Computed single-step changes in a three-helix minibinder against the toxin ParE

The binder covers a continuous surface on the plasmid stabilization protein ParE from Pseudomonadota, the toxin half of a toxin–antitoxin pair. This surface joins a short strand, a helical face where leucines and a tyrosine sit among charged residues, and a loop near the end of the chain that is rich in arginine and proline. The binder is a 76-residue bundle of three helices. All structures here are models, and whether a mutation strengthens, weakens or leaves binding alone is likewise computed, not measured.

Target sequence: MPSPATFLLTRNAALDLRRIHTRSRREWGDDVADQYLTDLYAVMGVAAANPEKGRLRQYRSAPFLMIPARQHFVIYDLVPHGIAVLTVQHQVRDIESLIADLTPAFHAEVERLKRKPDCPRSRPQKCA
Starting binder sequence: LERAIRRLLRRLLEAIEKMDYEAFRELYEEAERAYERFVEEWREGRISAEELERYLSILANIMVNAKYYYEEEVEA

Predicted structure:
């Protein structure tokens, strides 16, 4: 059986999701906010399984893939076993300008993800 | 079933925000147990194959992210 496709959240993307969830709780209540977060996660899983579904965008030398999810865009890049989610932004934002300002930390994080051999269900352990 | 997934997602995002490395190990183990429980729910006919695939996809990605951050902390 092939391994399920995976996605990894950069810290920036995780913080974006947390901010989205907090705002959604205030606007719609806990249950709707939890479902919204789960819906975003599901789209990320679809993107991981079918990375070509995202639209390739490029601003200067910062290429990225983008897929709509509810009222947001999921912004991601490719890694060996799926995708790395770089950020999640409301659809009215100027995402190309934001991505052009990505720090080297995002690139280093993606490069670390590309280097790690993985089984998504392996227990956490130190590399030997 | 769905409440367990929602709780794990919230905890993962909170742990990432706080860089709470002990939480990542716990999250991985809890997600792994939930994964096995949901497979059993499908085997017993309580959820559809479509529901199982959706839930397992989310749980697998929680485990991948928890593992990544736990191992990142050790390397830093």
């Amino acid at each position: 059986m092939p391994s399920p496709a995976t996605f990894l959240l950069t810290r920036n993307a995780a913080l974006d999701l947390r901010r989205i969830h907090t705002r959604s709780r205030r606007e719609w209540g806990d249950d709707v906010a939890d479902q919204y977060l789960t819906d975003l996660y599901a789209v990320m899983g679809v993107a991981a399984a079918n990375p070509e579904k995202g639209r390739l965008r490029q601003y200067r030398s910062a290429p990225f893939l983008m897929i709509p999810a509810r009222q947001h865009f999921v912004i991601y890049d490719l890694v060996p076993h799926g995708i790395a989610v770089l950020t999640v932004q409301h659809q009215v934002r100027d995402i190309e300008s934001l991505i052009a300002d990505l720090t080297p930390a995002f690139h280093a994080e993606v490069e670390r993800l590309k280097r790690k051999p993985d089984c998504p269900r392996s227990r956490p352990q130190k590399c030997a | 079933l769905e409440r367990a997934i929602r709780r794990l997602l919230r905890r993962l995002l909170e742990a990432i925000e706080k860089m709470d490395y002990e939480a990542f190990r716990e999250l991985y183990e809890e997600a792994e147990r939930a994964y096995e429980r949901f497979v059993e729910e499908w085997r017993e006919g309580r959820i559809s194959a479509e529901e199982l695939e959706r839930y397992l996809s989310i749980l697998a990605n929680i485990m991948v992210n928890a593992k990544y951050y736990y191992e990142e902390e050790v390397e830093a």

In the starting model, the binder's first helix lies along the target's helices, with binder Leu13 against target Ala14, Leu17, Arg18 and Leu37, and binder Arg10 in a salt bridge with target Asp34. The third helix runs beside the target strand, where binder Asn61, Asn65 and Tyr69 hydrogen-bond to its backbone. The second helix is more distant, with Tyr28 near target Arg123. Each step below is compared with the template, the best design so far.

The first step combines two mutations, arginine 6 to asparagine and asparagine 65 to phenylalanine. Arg6 lies against target Asp34 and hydrogen-bonds to Gln35; Asn65 touches Leu8 and hydrogen-bonds to the backbone of Phe7 and Leu9. Here is the call for the pair: predicted binding is sharply down, and the template stays. The model no longer places either new residue reliably. Phenylalanine cannot replace the side-chain hydrogen bonds of Asn65, a likely factor, though the pair leaves the blame unshared.

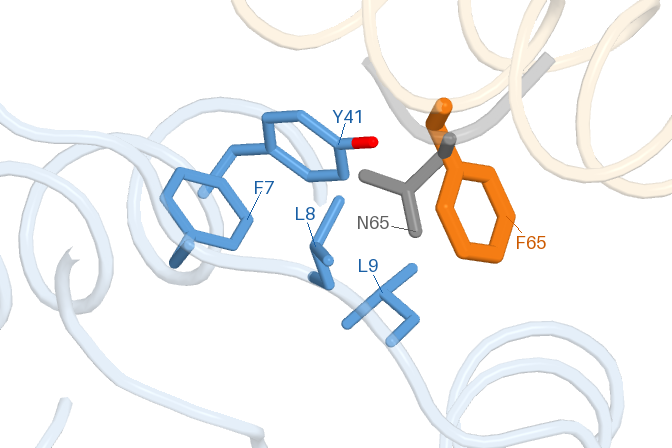
Close-up of asparagine 65 to phenylalanine with target Phe7, Leu8, Leu9 and Tyr41; the old side chain is gray, the new one orange and the target blue. Throughout, dashed lines are the polar contacts of just the one model drawn; the description keeps to bonds found in a majority of the models.

The next step changes tyrosine 35 to serine, in helix 2, and glutamate 71 to aspartate, in helix 3. Tyr35 has no lasting contact with the target, and Glu71 only grazes target Pro124 and Gln125. After both mutations, the predicted affinity for the target is about the same, so the template is kept. Ser35 also makes no steady contact, and Asp71 lightly meets Pro120. Little was at stake at either position.

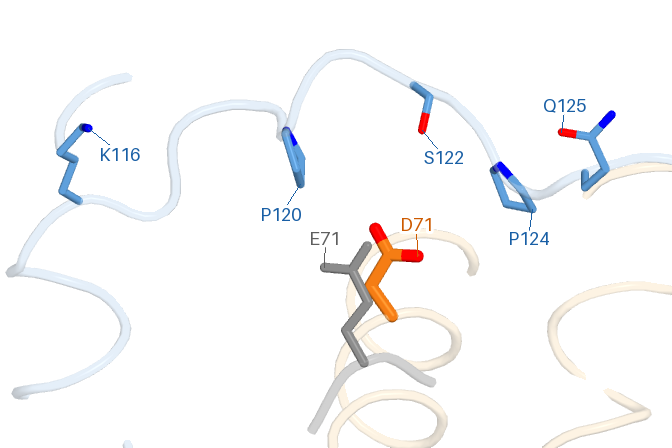
Close-up of glutamate 71 to aspartate with target Lys116, Pro120, Ser122, Pro124 and Gln125.

Glutamate 2 to asparagine and glutamate 32 to tryptophan come together next. Glu2 lightly touches target Gln35, and Glu32 has no steady partner. The double variant shows no real gain and no real loss in predicted binding; the template stands. Neither new residue holds a steady contact. The binder shifts, giving Leu1 contact with target Thr38, Arg6 a salt bridge with Asp31 and Asn61 a hydrogen bond to Tyr41, while Arg6 loses Gln35. These exchanges may offset one another.

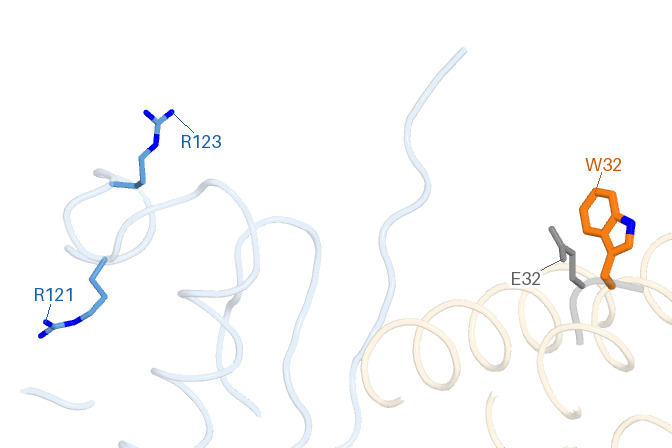
Close-up of glutamate 32 to tryptophan with target Arg121 and Arg123.

Asparagine 61 to histidine is a single mutation in helix 3. Asn61 touches target Phe7 and hydrogen-bonds to its backbone. The histidine 61 variant is predicted to bind the target worse, and it is not carried forward. His61 keeps that hydrogen bond and adds contact with Thr6, while binder Val74 gains Cys127. The listed contacts therefore do not explain the loss; the larger ring may fit less comfortably.

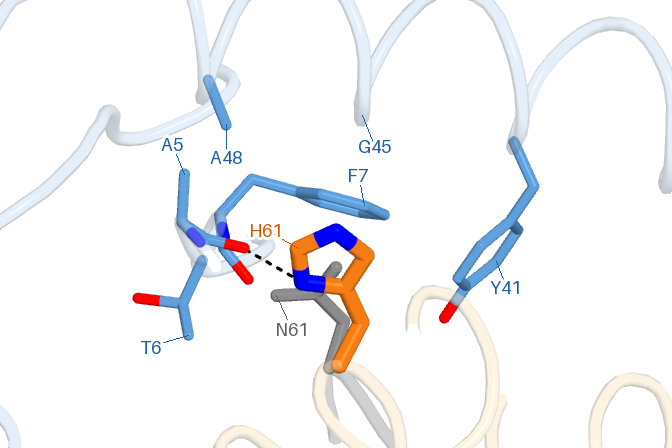
Close-up of asparagine 61 to histidine with target Ala5, Thr6, Phe7, Tyr41, Gly45 and Ala48.

Tyrosine 28 to phenylalanine and glutamate 32 to alanine alter helix 2 together. Tyr28 rests on target Arg123, and Glu32 has no steady contact. With the template as the baseline, this pair is predicted to keep affinity about level, and the template is unchanged. The binder shifts and Phe28 loses its steady contact, as Ala32 also has none. The original tyrosine contact seems to contribute little here.

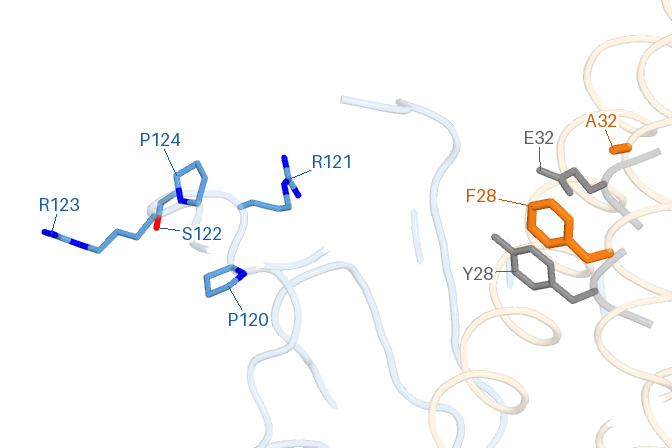
Close-up of tyrosine 28 to phenylalanine and glutamate 32 to alanine with target Pro120, Arg121, Ser122, Arg123 and Pro124.

Valine 64 to isoleucine, in helix 3, enlarges a side chain that touches target Thr6 and Pro120. Here is the call for this mutation: predicted binding is about flat, and valine stays in the template. Ile64 still meets Thr6 but not Pro120. Both side chains are greasy and similar in size, which fits the small effect.

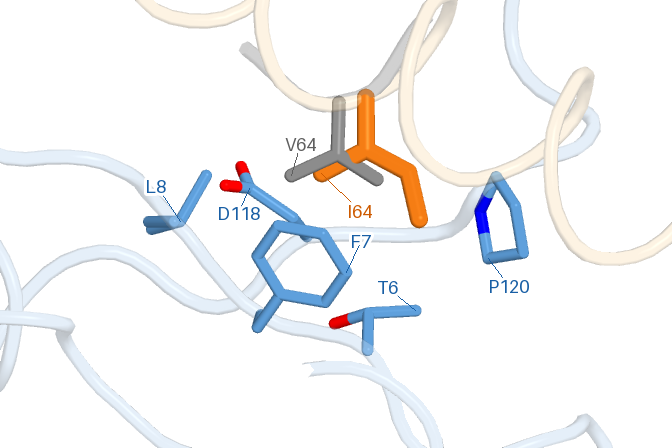
Close-up of valine 64 to isoleucine with target Thr6, Phe7, Leu8, Asp118 and Pro120.

Arginine 6 to alanine returns to helix 1, this time alone. Arg6 lies against target Asp34 and hydrogen-bonds to Gln35. After this mutation, the predicted affinity for the target is higher, and Ala6 enters the template. Alanine still touches Asp34 but gives up the hydrogen bond. The contacts alone do not account for the gain; one possibility is that Arg10 already answers the charge of Asp34, leaving a second long arginine of little use.

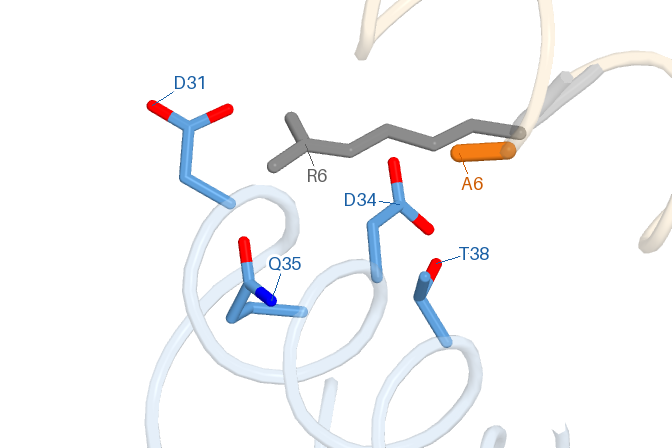
Close-up of arginine 6 to alanine with target Asp31, Asp34, Gln35 and Thr38.

Leucine 13 to glutamate and isoleucine 16 to tyrosine change the inner side of helix 1. Leu13 covers target Ala14, Leu17, Arg18 and Leu37, and Ile16 covers Arg11 and Ala14. The double variant is dropped, since it is predicted to bind the target worse. Glu13 keeps Leu17 and Arg18 and hydrogen-bonds to Tyr41, while Tyr16 adds contact with Leu9. But the binder shifts, and Arg10 loses its salt bridge with Asp34 and ends up near target Arg25, a like charge. A charged residue probably suits the leucine patch poorly, though the two mutations are not separated.

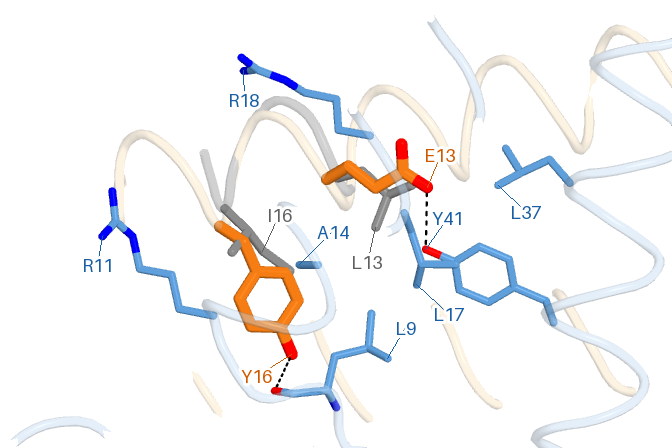
Close-up of leucine 13 to glutamate and isoleucine 16 to tyrosine with target Leu9, Arg11, Ala14, Leu17, Arg18, Leu37 and Tyr41.

Asparagine 61 to glycine is paired with tyrosine 68 to glutamate, both in helix 3. In the template, Asn61 touches target Thr6, Phe7 and Tyr41 and hydrogen-bonds to the backbone of Phe7; Tyr68 covers Leu8, Leu113 and Lys116. The double variant is predicted to bind the target worse, and the template remains. Gly61 retains only a hydrogen bond from its own backbone to Tyr41, and Glu68 touches only Leu8. Lost side-chain contact is the likely cause, without a way to divide it.

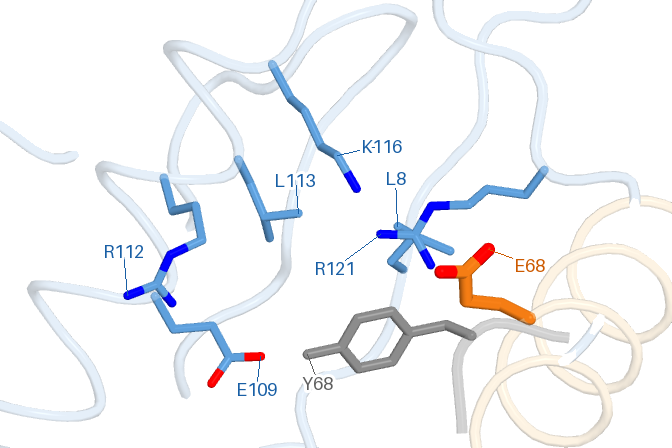
Close-up of tyrosine 68 to glutamate with target Leu8, Glu109, Arg112, Leu113, Lys116 and Arg121.

Tyrosine 35 to tryptophan revisits helix 2, where Tyr35 has no steady target contact. With the template as the baseline, this mutation is predicted to keep affinity about where it was, and tyrosine remains. Trp35 only skims target Arg121, so the extra aromatic bulk finds little to hold.

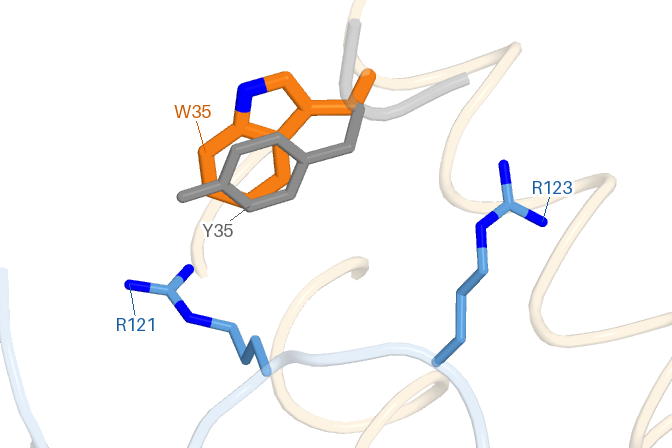
Close-up of tyrosine 35 to tryptophan with target Arg121 and Arg123.

Asparagine 61 to alanine comes with tyrosine 68 to methionine. The old residues make the contacts already described, to Thr6, Phe7 and Tyr41 and to Leu8, Leu113 and Lys116. Here is the call for the pair: predicted binding is down, and neither mutation is kept. Ala61 touches only Phe7, Met68 only Leu113, and nearby binder Ile62 loses Tyr41. Alanine cannot make the asparagine's hydrogen bond, which may be part of the loss.

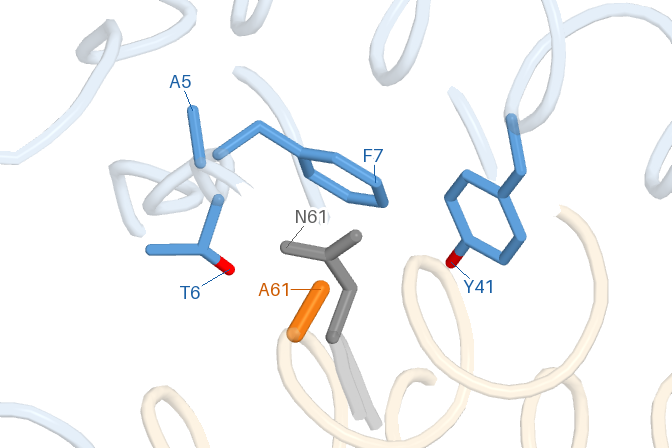
Close-up of asparagine 61 to alanine with target Ala5, Thr6, Phe7 and Tyr41.

Glutamate 26 to arginine and leucine 52 to alanine fall largely outside the interface. Glu26 has no steady target contact, and Leu52 just reaches target Met1. After the two mutations, the predicted affinity for the target is higher, and both join the template. Neither new residue holds the target. Instead, binder Arg54 gains a hydrogen bond to Thr38, Ile58 meets Ala42, and Lys67 hydrogen-bonds to Ser122. How the mutations bring this about, and which matters more, is unresolved.

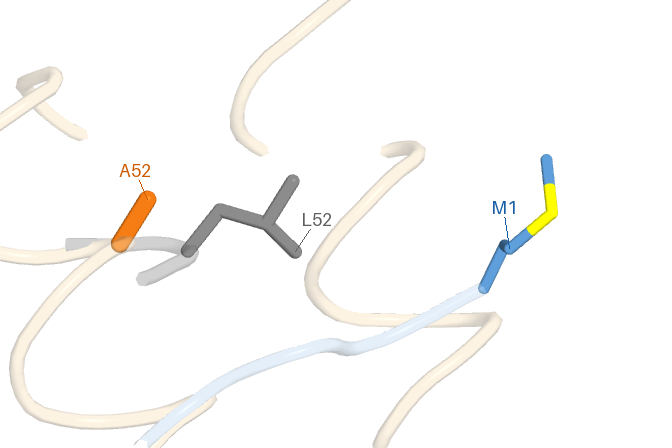
Close-up of leucine 52 to alanine with target Met1.

Leucine 9 to glutamate and valine 64 to alanine come next. Leu9, in helix 1, touches target Leu37, Thr38 and Tyr41; Val64 touches Thr6 and Pro120. The double variant is a keeper, predicted to bind the target better, and both mutations join the template. Glu9 keeps all three contacts and hydrogen-bonds to Thr38, while its backbone hydrogen-bonds to Tyr41. Ala64 keeps only Thr6. The added polar contact at Thr38 plausibly helps, but the pair leaves each share open.

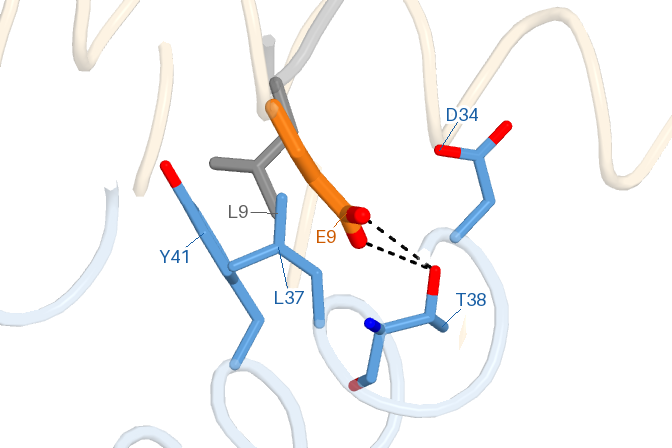
Close-up of leucine 9 to glutamate with target Asp34, Leu37, Thr38 and Tyr41.

Glutamate 9 to isoleucine is joined by asparagine 61 to glycine. Glu9 has the contacts just described, and Asn61 touches target Thr6 and Phe7 with its hydrogen bond to the backbone of Phe7. The double variant is predicted to bind the target far worse, so the template is unchanged. Ile9 still touches Leu37, Thr38 and Tyr41 but makes no hydrogen bond, and Gly61 merely brushes Phe7 and Tyr41. Lost polar contacts are a likely reason, not yet assigned to one position.

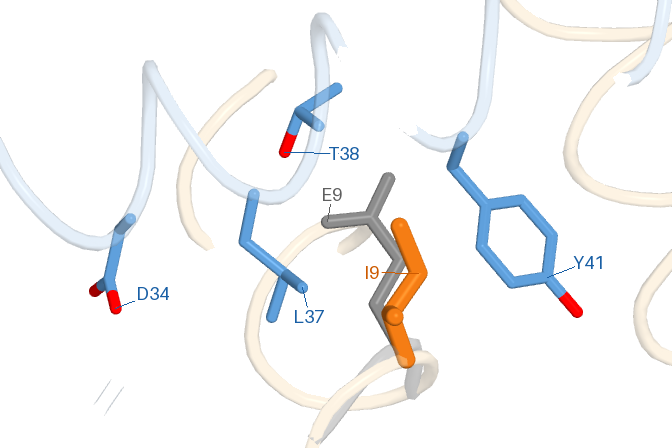
Close-up of glutamate 9 to isoleucine, from the step that also changes asparagine 61, with target Asp34, Leu37, Thr38 and Tyr41.

Glutamate 9 to isoleucine is then made alone, removing the same contacts to Leu37, Thr38 and Tyr41. With the template as the baseline, this mutation is predicted to lower affinity for the target greatly, and Glu9 stays. Ile9 reaches Leu37 and Tyr41 but not Thr38, and both hydrogen bonds are gone. Isoleucine has no polar group to offer Thr38, a probable part of the loss. This isolates the harm of isoleucine at position 9.

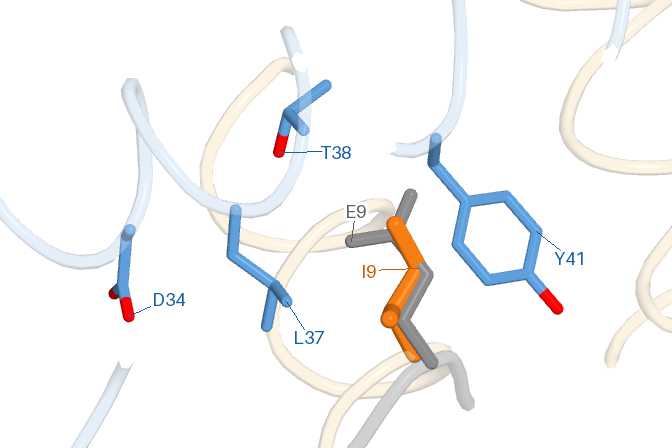
Close-up of glutamate 9 to isoleucine as a single mutation with target Asp34, Leu37, Thr38 and Tyr41.

Alanine 6 to arginine and asparagine 65 to lysine follow as a pair. Ala6 touches target Asp34, while Asn65 touches Leu8 and hydrogen-bonds to the backbone of Phe7 and Leu9. Here is the call for the pair: predicted binding is sharply down, and the template holds. Neither new residue has a dependable placement in the model. Lysine's longer, charged side chain may suit the strand poorly, but the return of arginine 6 could also contribute.

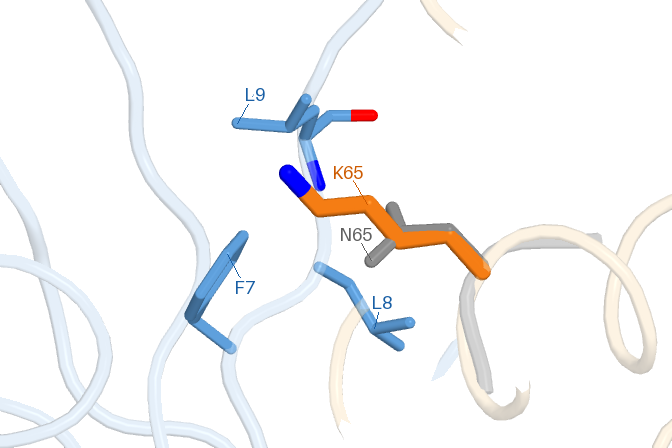
Close-up of asparagine 65 to lysine, laid onto the earlier design's pose, with target Phe7, Leu8 and Leu9.

Tryptophan 42 to tyrosine changes a helix 2 residue with no steady target contact. After this mutation, the predicted affinity for the target is about the same, and tryptophan is retained. Tyr42 makes no steady contact either, which agrees with the flat result.

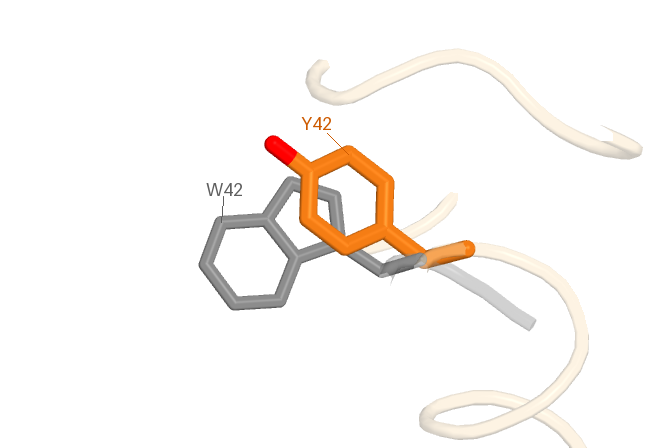
Close-up of tryptophan 42 to tyrosine; no target residue is close enough to be drawn.

The overall best is therefore the template carrying Ala6, Glu9, Arg26, Ala52 and Ala64, predicted to bind far better than the starting design.

Final binder sequence: LERAIARLERRLLEAIEKMDYEAFRRLYEEAERAYERFVEEWREGRISAEEAERYLSILANIMANAKYYYEEEVEA

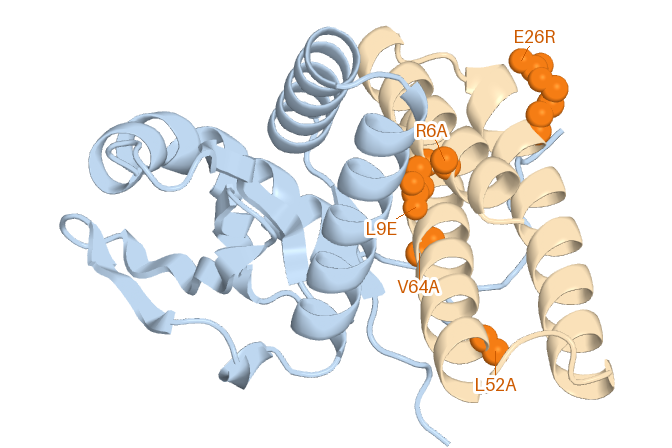
The whole final complex, with the target pale blue, the binder pale orange and the side chains that differ from the start as orange spheres.

For this target, the predictions favor a binder anchored by its first and third helices. At position 9, beside target Leu37, Thr38 and Tyr41, they favor glutamate strongly over isoleucine; its advantage over leucine is seen only together with alanine 64. At position 6, near Asp34, small alanine is preferred to arginine. Leu13 and Ile16 supply greasy contact around Ala14, and replacing them together with glutamate and tyrosine is unfavorable.

Along the target strand, asparagine is the best residue tried at position 61: histidine alone is worse, and glycine and alanine appear only in losing pairs. Asn65 is also worth keeping for its hydrogen bonds to the strand, although phenylalanine and lysine were tried only alongside changes at position 6. Tyr68 suits the Leu8 and Leu113 patch, with the same caution, since glutamate and methionine there always accompany changes at position 61. Position 64 accepts valine or isoleucine about equally, and alanine in a winning pair.

The untested Arg10, Glu17 and Glu72 form modelled salt bridges with target Asp34, Arg18 and Arg112, which makes them sensible to preserve. Helix 2 is more forgiving: the changes tried at positions 28, 32, 35 and 42 leave predicted binding about level. The main things to avoid are a greasy residue in place of Glu9, a long side chain at position 6, and the loss of the asparagines that meet the strand.